Interviewer: The target is bacterial phenylalanine--tRNA ligase subunit alpha: MPRGQDLLDEAIALISGAGQNELADRLTAQREKFFFKSLAGVPLANKVKKAGTALSGDGTDGNVEAVEALVSEIEDKADAPGTVLT

The starting minibinder is: SNSLSGLGAGLSRKIKRKALRLIRKAKRIIRRAYRKQRRDVRKLFKKIRKKAKKKDRKRLKQLENRILNLINKNANITMDIIDTMIDLVQA

Here is the predicted structure of the unmutated complex.
């Protein structure tokens, strides 16, 4: 079965195909609010893994600072419009 | 008559039911994905804290909580979006 987002797009397509264009447009507007999905998927997982790799060394204060910088970057990108595409 | 509430009133009952089934299934799948993401973050930061110096463990727990709070905030927004989509189709 495709990802849950694909099912939302399938539902919108079904409604549009039935000729209910205003409803389909309103559903699409809600769907576009899914800016978060890229952070919930591969990019967030990669950034958290990179943070873990940074701490696998000797655990210096510089390594913890690098983890904090990555967390701050993730927070900043989650709040900015368009981060869904990164 | 009871199919004439709001924007969903122009849909056949079959199409409406199918759309709602798809959206509700999507909600379940996405909710599970958020639970897995939180679980994965907790596991990773637990491993990181085990390898870290004792002086750094509190700071690393705070960083874990910051990421978990972000995931929870986005999950809540996403659930509200999907619930709005359900309401629009039902109405």

Designer: All structures and binding effects here are computed, not measured.

Interviewer: Would I48L/K53L/M85Y in the binder be a gain or a loss?

Designer: A predicted loss. Binder Y85 hydrogen-bonds to the target's L27 backbone but gives up methionine's contact with target Q30, and binder T84 and V89 lose their packing. Position 48 keeps its partners, while 53 leaves target G59. Tyrosine may be too bulky, though it isn't tested alone.

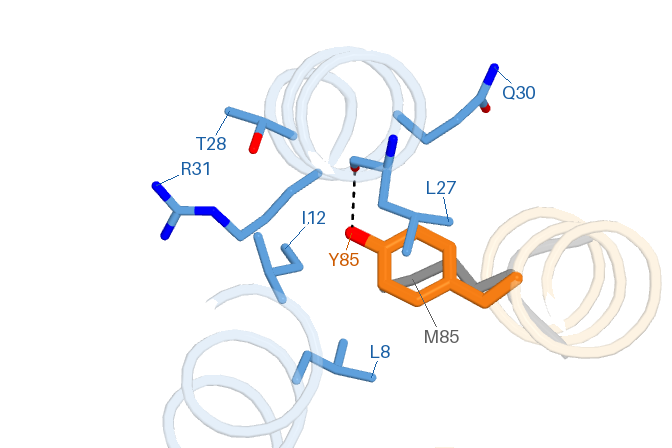
M85Y near target L8, I12, L27 and Q30, with the old side chain gray, the new orange and the target's residues blue. Each close-up shows one of several predicted models, with close polar atoms joined by dashes; some don't hold up in repeat predictions, and the text doesn't count them.

Interviewer: Label Y34W/K73A/I81H as gain, loss or neutral.

Designer: A large predicted loss, with a shifted pose. Binder H81 still touches target K33 and F34, but a hydrogen bond replaces its packing on Q30. The other two positions had little contact, so I suspect the polar ring at 81.

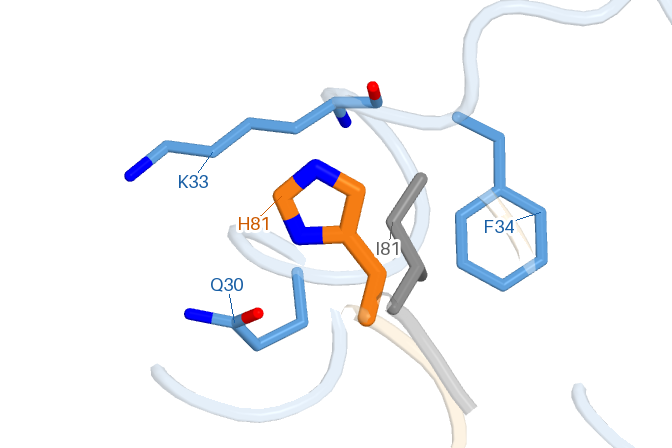
I81H beside target Q30, K33 and F34.

Interviewer: Would swapping the parent, our best design so far, for K25E/I30F/K53S improve binding?

Designer: No, it's predicted to be a lateral change. Binder 25 touches target L7 with either charge, F30 adds target Q5, and S53 releases target G59. We keep the starting design.

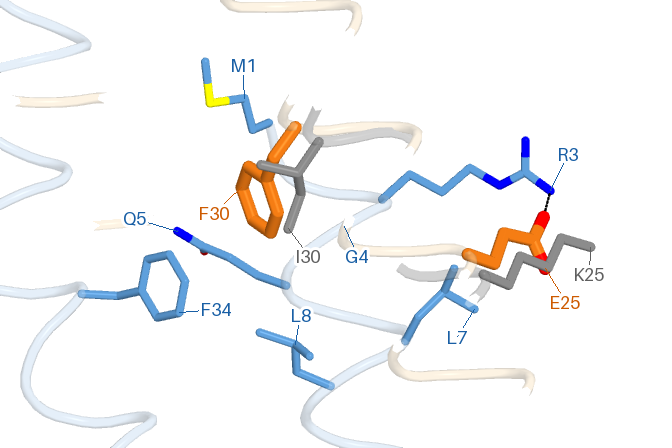
I30F and K25E near target G4, Q5, L7 and F34.

Interviewer: Is K73M/I81Q affinity-enhancing, affinity-reducing or neutral?

Designer: Affinity-reducing, as modelled. Binder Q81 touches target F34 and bonds to its backbone, but loses Q30 and K33. Position 73 has no stable contact either way, again suggesting that 81 needs hydrophobic packing.

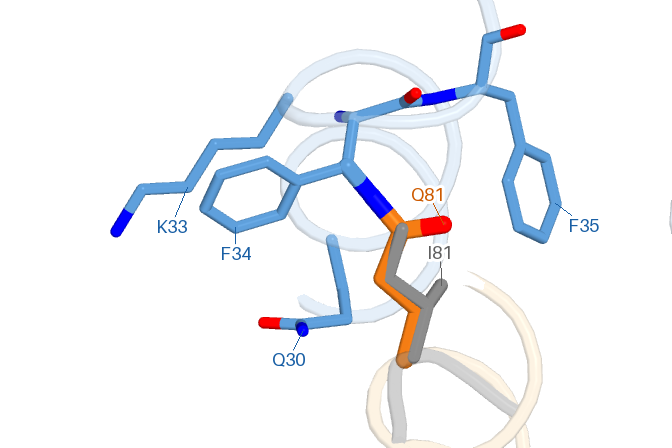
I81Q beside target Q30, K33 and F34.

Interviewer: How does K25Y/I30L bind compared with the parent?

Designer: About equally, by prediction. Binder Y25 still lies against target L7, and L30 against target G4 and F34, so these contacts seem tolerant of side-chain shape.

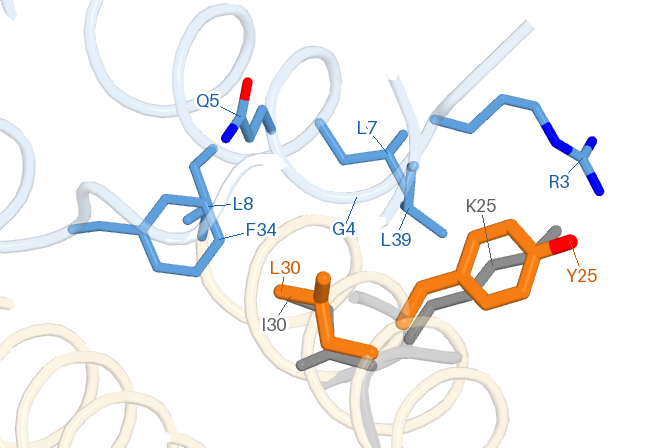
I30L and K25Y near target G4, L7 and F34.

Interviewer: Would K53S/N74Q be a gain or a loss?

Designer: Neither, in the prediction. Binder 74 only grazes target A78 before and after, and the contact from binder 53 to target G59 appears dispensable.

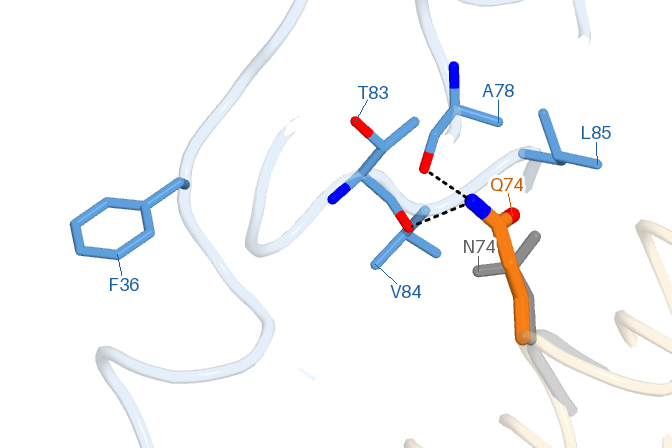
N74Q near target F36 and A78.

Interviewer: Label the L70Y/M85L mutant as gain, loss or neutral.

Designer: A large computed loss. Binder Y70 loses target E75, and L85 no longer reaches target I12. Methionine's flexible length may suit that hydrophobic patch, but either mutation could be responsible.

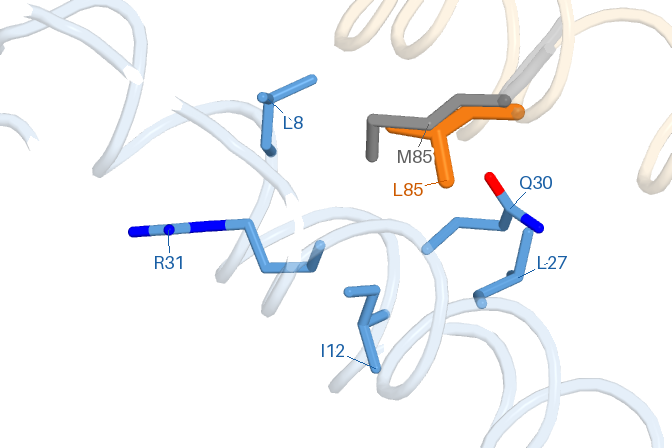
M85L among target L8, I12, L27 and Q30.

Interviewer: Would swapping the parent for R59K/L60V/I67L improve binding?

Designer: Yes, a predicted improvement, and this becomes the parent. Binder L67 keeps target V71 and exchanges I74 for V48, perhaps fitting better between those helices. Binder K59 retains the salt bridge to target E68 but leaves V64, while the shorter V60 loses target L55. No single mutation can take the credit.

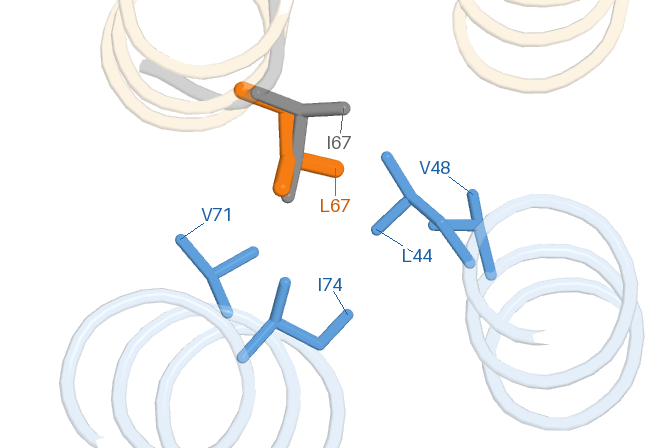
I67L among target L44, V48, V71 and I74.

Interviewer: Classify the effect of D56L/R66E on affinity.

Designer: Strongly affinity-reducing, as computed. Binder R66 forms salt bridges with target E68 and E75 and a hydrogen bond with S72. Glutamate loses these and puts negative charge beside acids. That probably outweighs any relief from removing binder D56 near target D61.

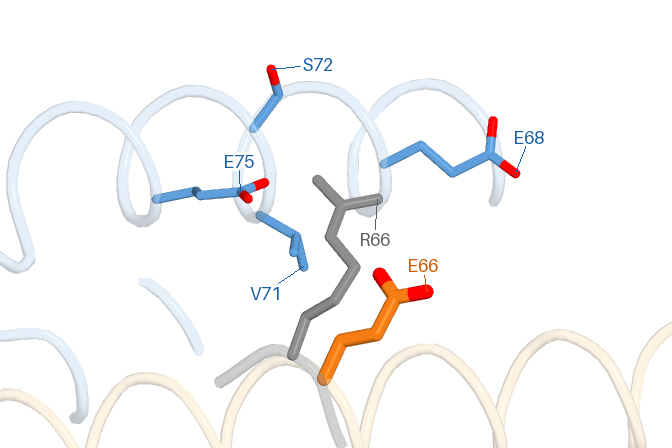
R66E near target E68, V71, S72 and E75.

Interviewer: How does Q37L bind compared with the parent?

Designer: Much the same, by prediction. Binder 37 trades a hydrogen bond to the target's L39 backbone for packing on A45, while staying against L44. The effects may cancel.

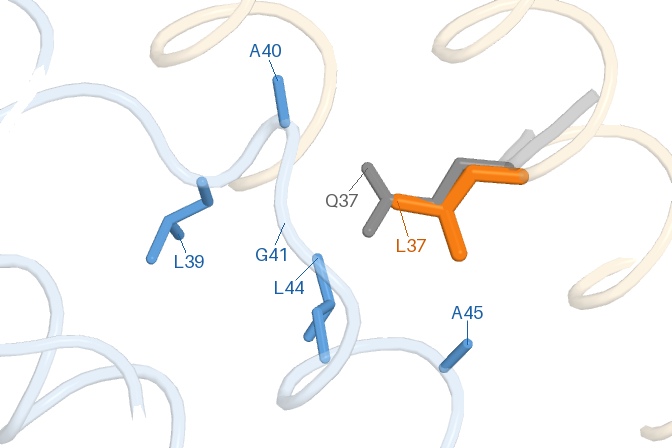
Q37L near target L39, L44 and A45.

Interviewer: Would L22K be a gain or a loss?

Designer: Neither is predicted. Binder K22 keeps target E10 and A11, reaches L7 and L14, and forms a salt bridge with E10. The contacts don't explain why this brings no benefit.

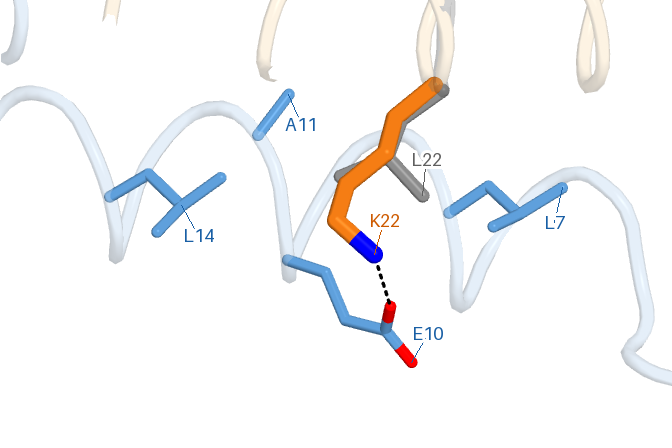
L22K beside target L7, E10, A11 and L14.

Interviewer: Label I71V/N74M/I82F as gain, loss or neutral.

Designer: A modelled loss. Binder M74 and F82 settle against target K37 and F34 respectively, but binder V71 loses target L44. Binder I23 and A26 also come away from target L8, so the added bulk may disturb neighbouring packing.

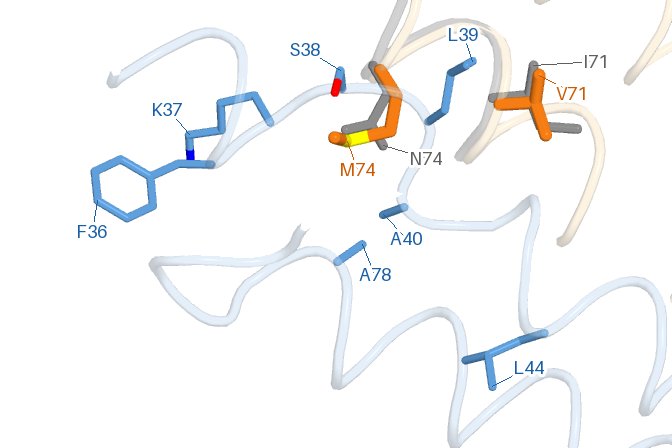
N74M and I71V near target K37, L39 and L44.

Interviewer: Would swapping the parent for L44E improve binding?

Designer: Yes, an expected improvement, and it is carried forward. Binder E44 keeps leucine's contacts with target V48 and K49 and adds A45, while binder V41 gains target L44. An acid near that lysine may be favorable, although no salt bridge is modelled.

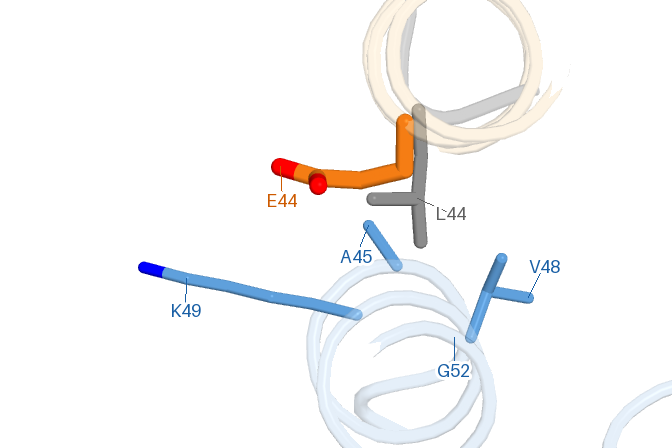
L44E beside target A45, V48 and K49.

Interviewer: Classify the effect of V60L/L70A on affinity.

Designer: Affinity-enhancing, by prediction, so this becomes the parent. Restored binder L60 reaches target L55 and V67. Binder A70 keeps target E75 but loses L39 and I74, while binder I48, L63 and R66 gain packing. Alanine may let the helix settle closer, or the restored leucine may account for the gain.

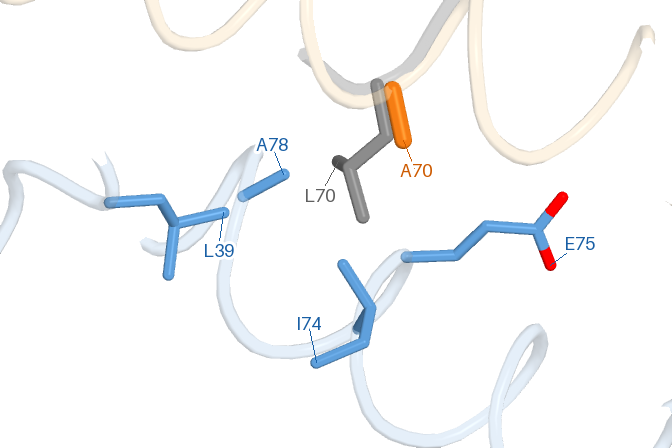
L70A near target L39, I74 and E75.

Interviewer: How does D56N bind compared with the parent?

Designer: It is predicted to bind about as well. Binder N56 replaces a like-charge pairing with a hydrogen bond to target D61, but binder L60 loses target V67. Either these offset each other or the repulsion costs little.

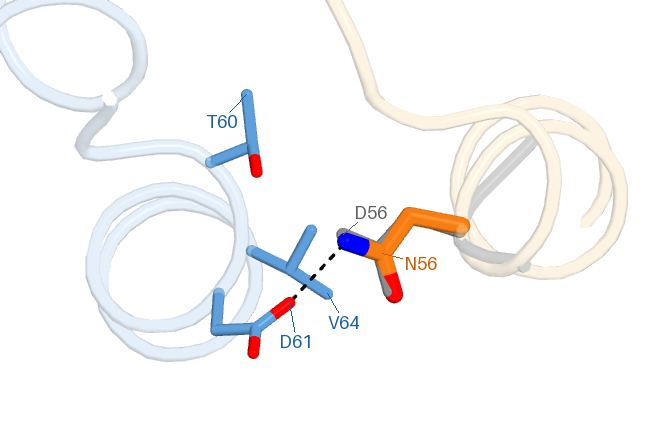
D56N beside target D61 and V64.

Interviewer: Would G6S/G10K be a gain or a loss?

Designer: Neither, as computed, so the parent stays. Both sit in a binder loop, where G10 only brushes target Q20, and neither new side chain makes a lasting contact.

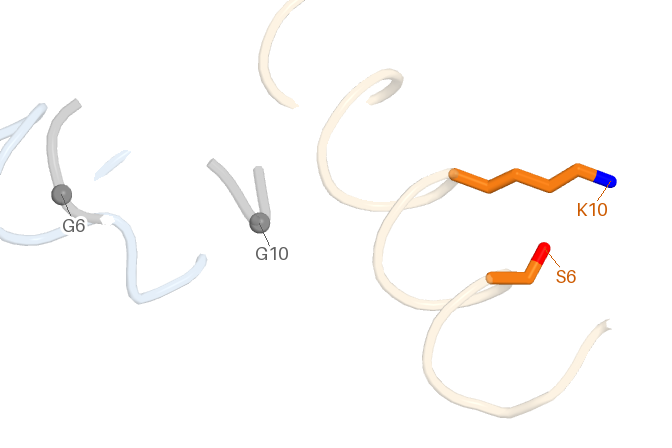
G6S and G10K, with the old binder laid onto the new pose and no target residue close enough to draw.

Interviewer: Which design is best overall?

Designer: The one carrying L44E/R59K/I67L/L70A, predicted to bind far better than the start, with a confidently modelled interface: SNSLSGLGAGLSRKIKRKALRLIRKAKRIIRRAYRKQRRDVRKEFKKIRKKAKKKDRKKLKQLENRLLNAINKNANITMDIIDTMIDLVQA

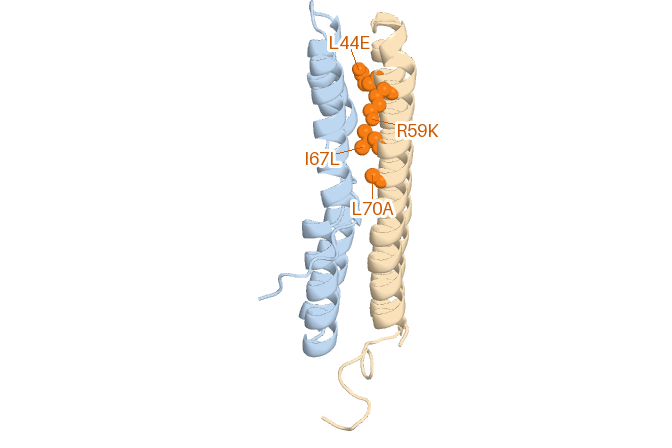
The final complex, with the target pale blue, the binder pale orange and side chains that differ from the start as orange spheres.

Interviewer: What does this target want from a binder?

Designer: The predictions favor hydrophobic packing from both binder helices, with matching charges alongside. That means isoleucine at binder 81 against target Q30, K33 and F34, methionine at 85 reaching target I12, and leucines at 60 and 67 against target L55 and V71. They favor arginine at binder 66 and a basic residue at 59 facing the target's glutamates, and alanine works at 70. Glutamate at binder 44, beside target K49, is the only gain isolated by a single mutation; the rest is inferred from combinations.

They argue against polar residues at binder 81, an acid at 66, and probably tyrosine at 70 or 85. Binder 25, 30 and 53 appear tolerant, and an extra hydrogen bond or salt bridge does not by itself ensure tighter predicted binding.